# Tuning a minibinder against a Pseudomonas DUF1652 protein

The target is a DUF1652 domain-containing protein from Pseudomonas, possibly a single domain of it: MYSKIELQRVLETAFLPSKCECASVANDSLSVKLINPHSGEIELYVAKIPLSDLATSRSIAQVVLSLKEQRDLMAQMTLSMRRLG

The starting design is an 81-residue minibinder: HYILEALMKIQAGEDVKEILSAIDYLAKVVKDVPKKIKEPLLKLAKVFLRNGHFSMSKKEKKKVKKKLKKLIKKLEKELSQ

The site has two parts. A helical face of the target runs from S66 to L84, polar around E69 and Q70 and largely hydrophobic at L73, M74, M77 and M81. Beside it, the target's L44–V46 strand leads into a loop, A47–P50. The binder approaches with its first and third helices and adjoining loops.

Every structure and outcome here is a computational prediction, and none comes from an experiment. Each candidate mutates the baseline, the best design so far, and is compared with it.

## 1. What do L4W, E14I and H53M do?

The candidate ranks far worse. The binder's H53 nestles against target V46, I49 and V63, whereas methionine finds no lasting partner. In another binder loop, I14 loosens the contact with target A47, while W4 in the first helix keeps leucine's partners. Weaker loop contacts may explain the drop, and the starting design remains the baseline.

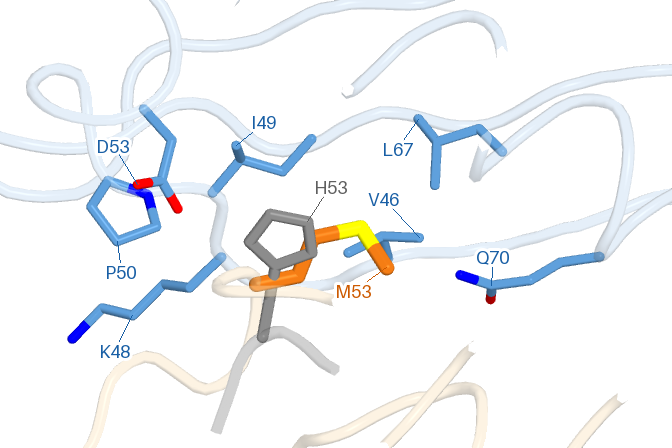
H53M near target V46, I49 and P50, with the old side chain gray, the new one orange and target residues blue. Here and below, any dashes link polar atoms that lie close in one sampled model; only those that persist from model to model count as bonds in the text.

## 2. How do A12G, P34A and P40S fare?

The calculation strongly disfavors them. At the end of the binder's first helix, G12 keeps its backbone hydrogen bond to target A47 but no longer rests on Y45. Loop residue A34 only grazes target L84, and third-helix S40 gives up target Q76. Each mutation removes nonpolar surface, a plausible shared cost, and none is kept.

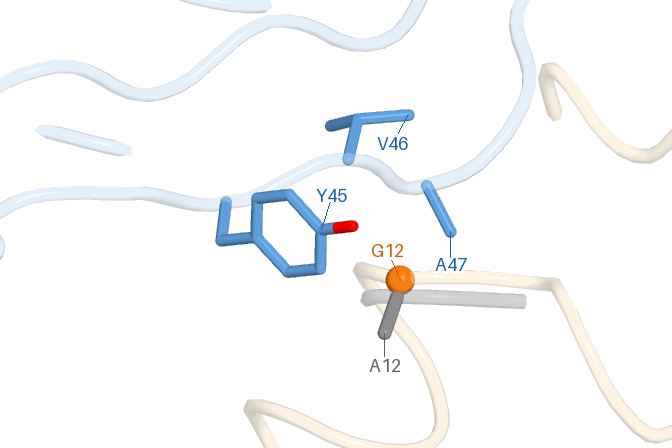
A12G beside target Y45, V46 and A47.

## 3. What happens with F48Q?

It scores above the baseline and is carried forward. In the binder's third helix, phenylalanine lies against target Q70, whereas glutamine hydrogen-bonds to it. The binder's Q11 meanwhile trades its own bond to Q70 for contact with target M74. An amide probably suits this polar spot better than an aromatic ring does.

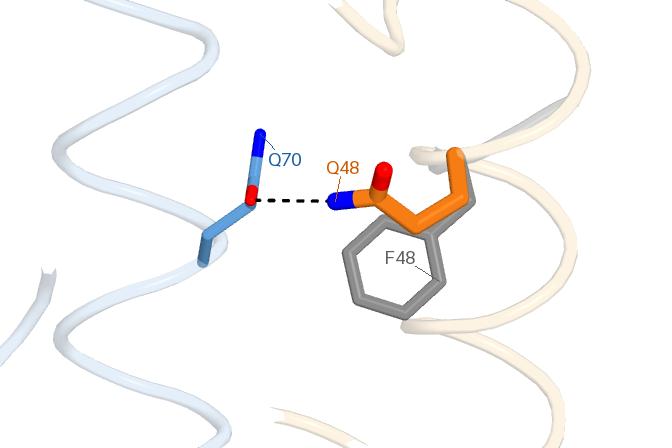
F48Q next to target Q70.

## 4. What comes of P40I, F54Y and S55G?

The predicted effect is positive, and all three join the baseline. The binder's I40 adds target L73 to proline's contacts with Q76 and M77, and may also steady the third helix. In the following loop, Y54 reaches target I49 and P50, which phenylalanine does not hold, while G55 eases away from target K48. Added hydrophobic contact may help, though the credit cannot be divided.

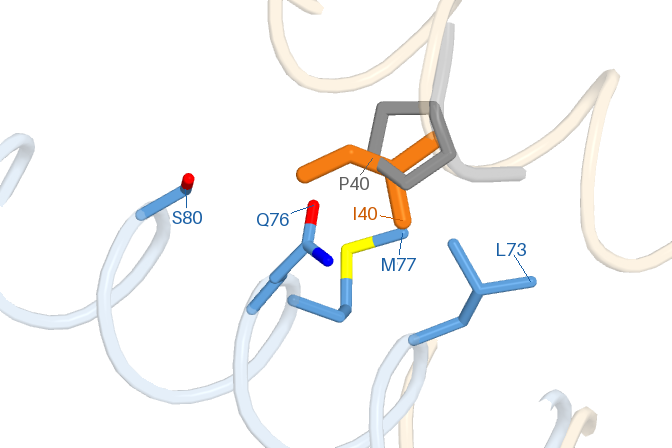
P40I among target L73, Q76, M77 and S80.

## 5. How does the first helix take L7Y, M8L and A12Q?

The candidate underperforms badly in silico and is dropped. The binder's Y7 retains target M74 and M77, and L8 settles against M74. Q12 hydrogen-bonds to the backbone of target Y45, but alanine's backbone-to-backbone bonds with Y45 and A47 disappear. Larger side chains may be disturbing a close approach to the strand.

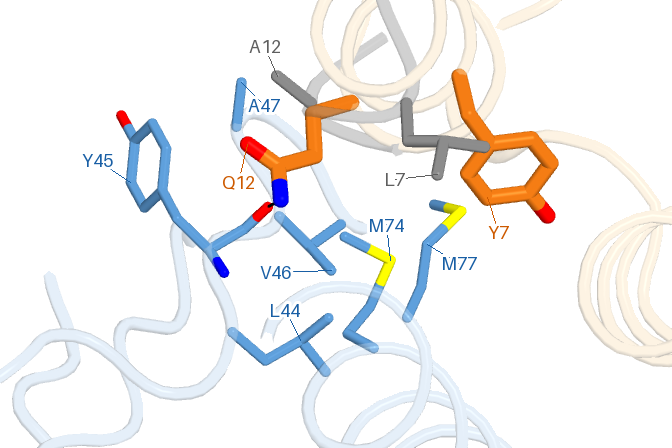
A12Q and L7Y with target L44–A47, M74 and M77.

## 6. What about H1K, L7G and I37V?

This combination ranks far worse, so the baseline stands. Binder position 1 stays peripheral, but G7 has no side chain to cover target M74 and M77. In the third helix, the shorter V37 keeps target M77 and gains M81 while losing S80 and L84. The binder's A12 also slips off target Y45. Thinner hydrophobic coverage is a likely cause.

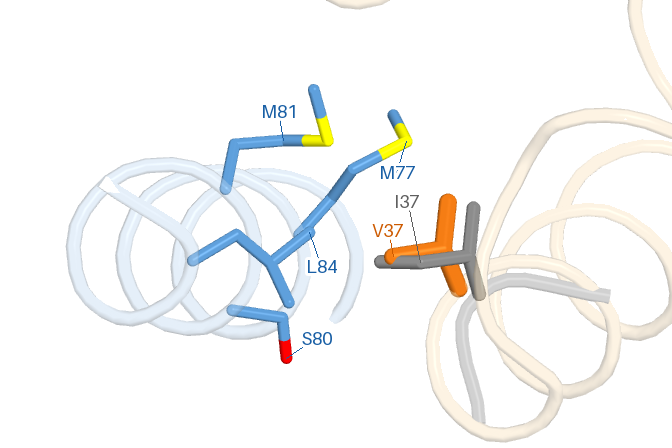
I37V facing target M77, S80, M81 and L84.

## 7. Where do L44A, V47E and G55E lead?

They score below the baseline and are discarded. The binder's L44, midway along the third helix, covers target L73 and M74, while alanine merely brushes L73. Binder E47 hydrogen-bonds to target S66 but sits against acidic E69, and loop residue E55 touches target K48 but approaches D28. Both lost burial and charge repulsion could contribute.

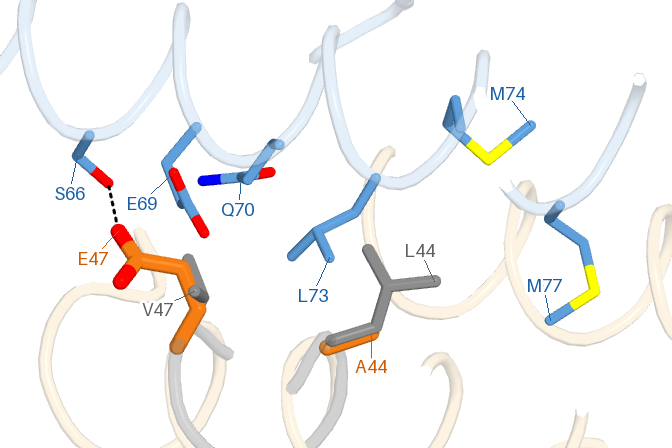
V47E and L44A along the target helix from S66 to M77.

## 8. What is the effect of H1S, L7M and K36E?

The calculation favors this candidate, which becomes the baseline. Early in the binder's third helix, K36 hardly reaches target S80, whereas glutamate hydrogen-bonds to it and forms a salt bridge with target R83. Binder M7 keeps target M74 but releases M77, which the binder's L44 picks up, and S1 remains marginal. Charge pairing is an appealing explanation, although K36E is not tested alone.

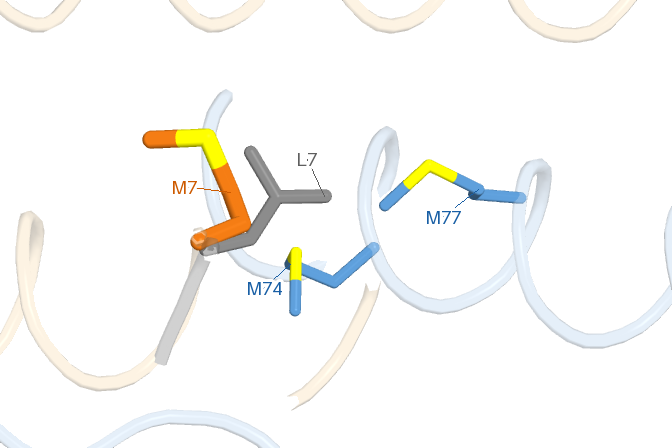
L7M beside target M74 and M77.

## 9. What does L41W do?

Its predicted effect is negative, and leucine stays. Either side chain at this third-helix position touches target M77, so the larger ring finds no new partner. The binder's L44 gains target Q70, but its E36 sits less snugly against target S80. Tryptophan's bulk may shift the helix unhelpfully.

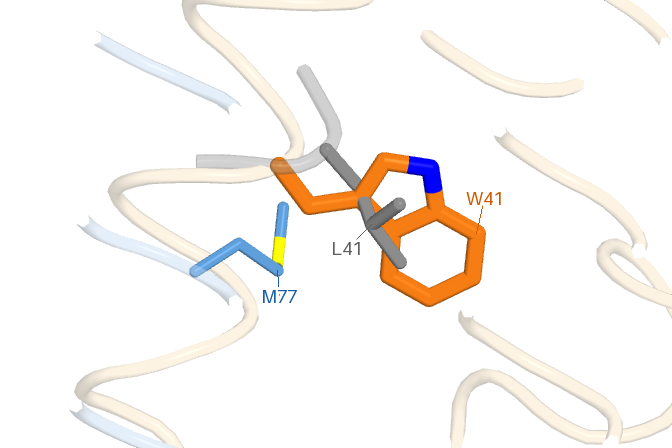
L41W next to target M77.

## 10. How do Y2A, L4I and Q81N compare?

They rank about level with the baseline and are not adopted. Binder positions 2 and 81 lie clear of the target before and after. In the first helix, I4 keeps target M81 and exchanges M77 for T78, apparently an even trade between similar hydrophobic side chains.

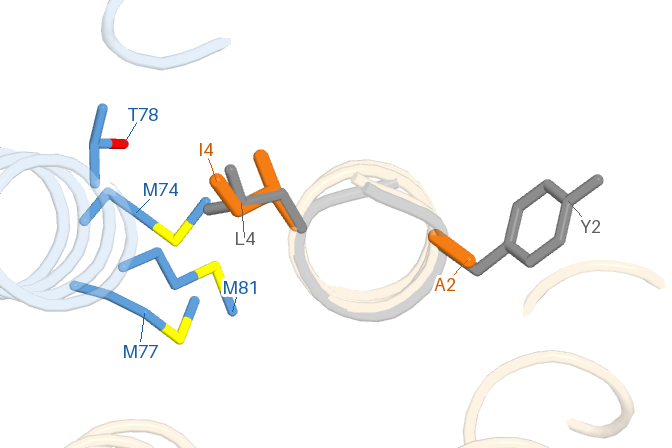
L4I and Y2A, with target M74, M77, T78 and M81.

## 11. What follows from L4I, Y25G and V47A?

The calculation shows no real preference, leaving the baseline in place. The binder's I4 makes the same exchange, and position 25, in the second helix, is away from the interface. Binder A47 largely withdraws from target E69 and Q70, which suggests that valine's contacts there matter little.

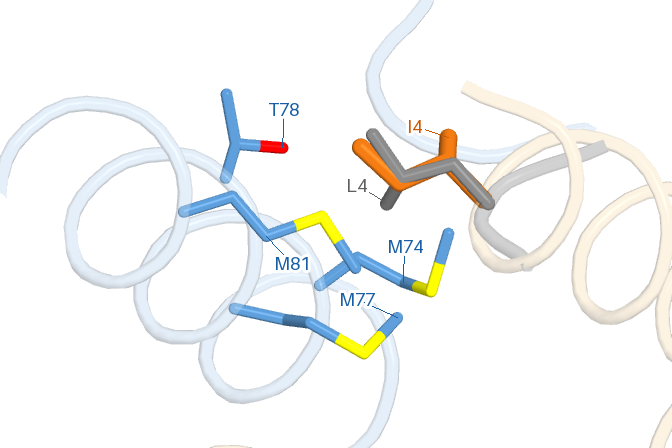
L4I near target M74, M77, T78 and M81.

## 12. How does the third helix take E36D, L44Y and V47L?

The candidate underperforms in silico and is set aside. The binder's D36, one carbon shorter than glutamate, loses the hydrogen bond to target S80 and the salt bridge to R83. Binder Y44 holds target L73 but not M74 or M77, while L47 keeps valine's partners. Reach at 36 and shape at 44 may both matter.

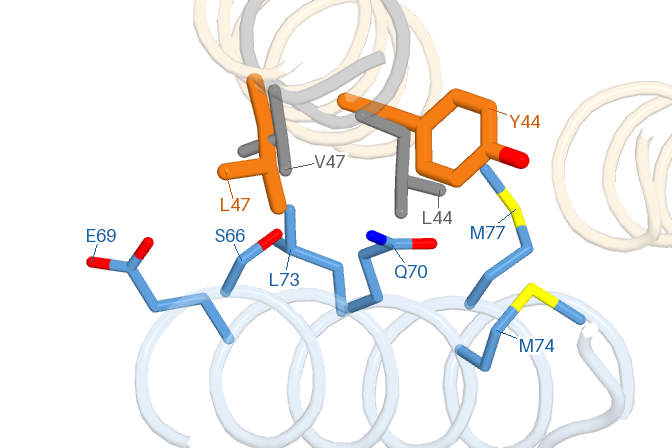
V47L and L44Y opposite the target helix from S66 to M77.

## 13. What do L4I, V16Y and L20K change?

The predicted effect is roughly neutral, and none is retained. The binder's I4 again meets target T78 and M81, while second-helix positions 16 and 20 stay off the target. A new hydrogen bond from binder E14 to target Y45 brings no evident net benefit.

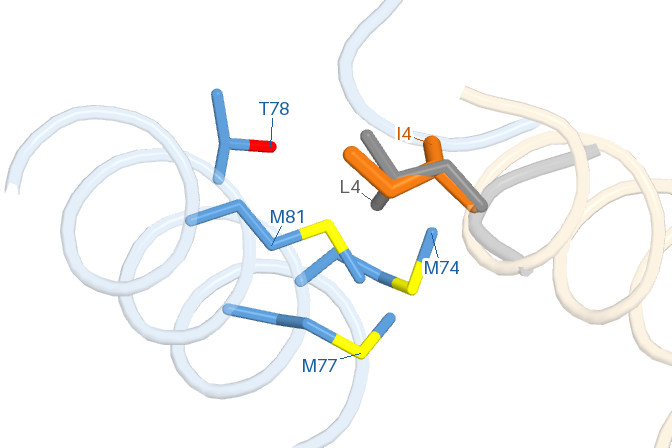
L4I with target M74, M77, T78 and M81.

## 14. What results from M7V, N51E and Y54D?

The candidate scores about the same, so the baseline holds. The binder's V7 touches target M77 as well as M74, and third-helix E51 turns a simple contact with target S66 into a hydrogen bond. Loop residue D54 leaves target I49 for P50 and the like-charged D53. Gains and losses may cancel, or each may be small.

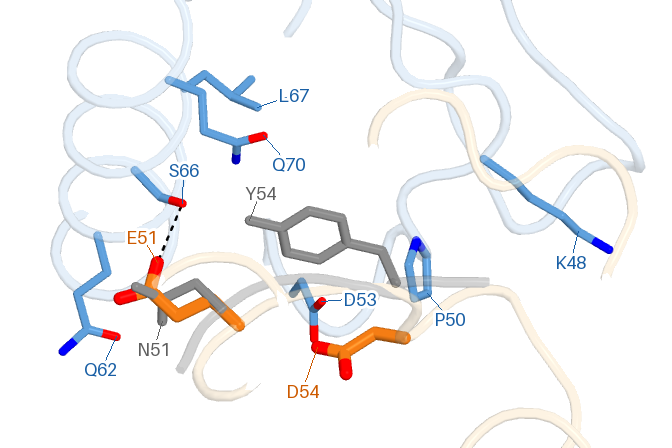
Y54D and N51E near target K48, P50, D53 and S66.

## 15. Where do L4M, E14N and K43Y land?

They rank worse and go no further. The binder's M4 adds target M74, and third-helix Y43 touches target L73 just as lysine does. Binder N14 loosens the contact with target A47, echoing E14I, but the contacts give no clear explanation.

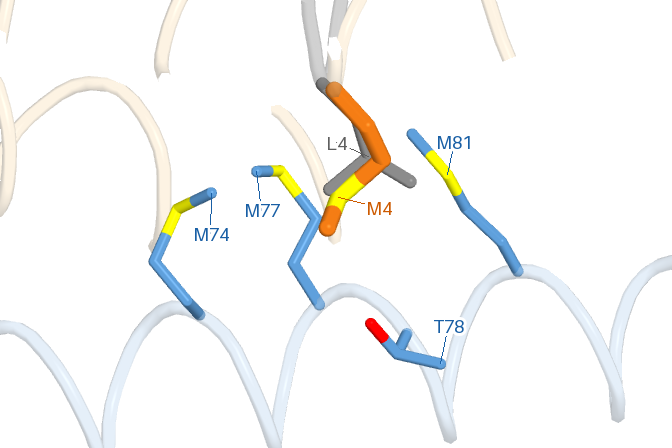
L4M among target M74, M77, T78 and M81.

## 16. What difference does M8R make?

The calculation rates it about equal, and methionine is kept. Both side chains only skim target M74 from the binder's first helix. This position probably lies far enough toward the rim to tolerate a charge.

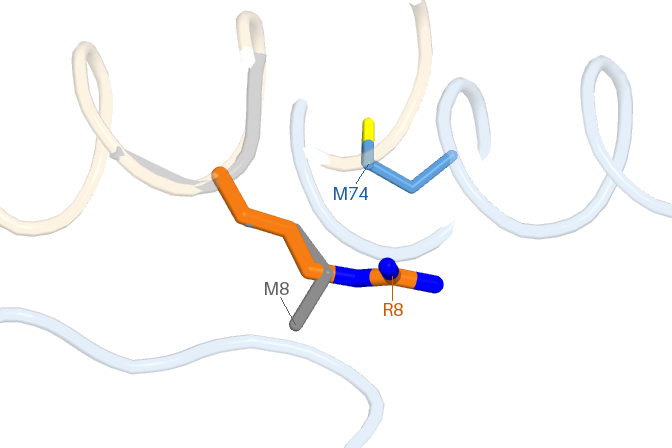
M8R near target M74.

## 17. What is the outcome of K43Q, L44I and V47L?

The predicted effect is negative, and the baseline is unchanged. The binder's Q43 and L47 preserve their predecessors' contacts, but I44 keeps only target L73, losing M74 and M77. Isoleucine branches closer to the backbone than leucine and may lack the reach. Every substitution at binder position 44 loses target M74 and accompanies a worse result, though always alongside other mutations.

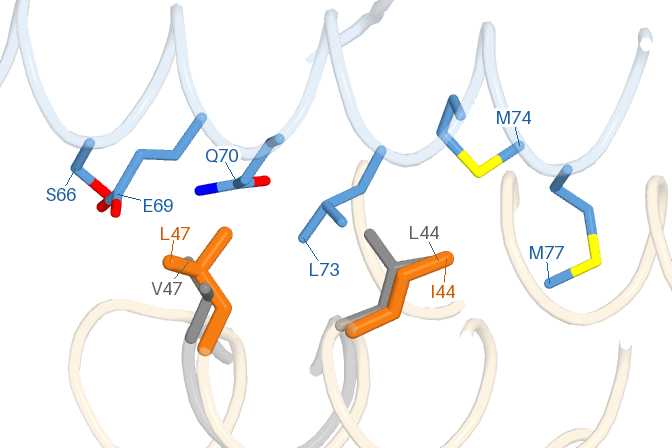
V47L and L44I against the target helix from S66 to M77.

## The resulting design

The best design overall is candidate 8, which carries H1S, L7M, K36E, P40I, F48Q, F54Y and S55G: SYILEAMMKIQAGEDVKEILSAIDYLAKVVKDVPKEIKEILLKLAKVQLRNGHYGMSKKEKKKVKKKLKKLIKKLEKELSQ

It ranks far better than the start, and its interface is predicted with confidence.

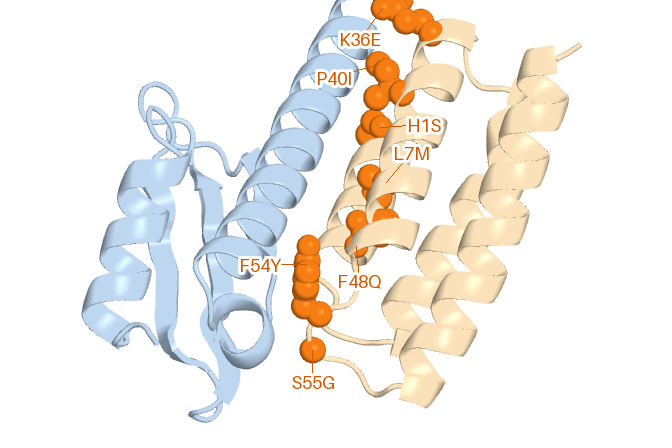
The final complex, with the target pale blue, the binder pale orange and side chains that differ from the start as orange spheres.

## What does this target want from a binder?

The predictions favor medium-sized hydrophobic side chains over the target's L73, M74, M77 and M81. The binder supplies these through I3, L4, M7, I37, I40, L41 and L44. Leucine looks best suited at 44, while 4 accepts isoleucine and 7 appears to accept valine. At the target strand, binder A12 offers a small side chain and backbone hydrogen bonds to target Y45 and A47, with binder E14 resting on A47.

Around that core, the predictions favor polar partners: glutamine at binder 48 near target Q70, and glutamate at binder 36 reaching target S80 and R83. Binder R50 pairs with target E69, and the favored designs keep histidine at binder 53.

The calculation disfavors tryptophan at binder 41. Other cautions rest on combined mutations: avoid bulky aromatics at binder 4, 7 and 44, shrinking 7 to glycine or 44 to alanine, replacing A12, and shortening E36.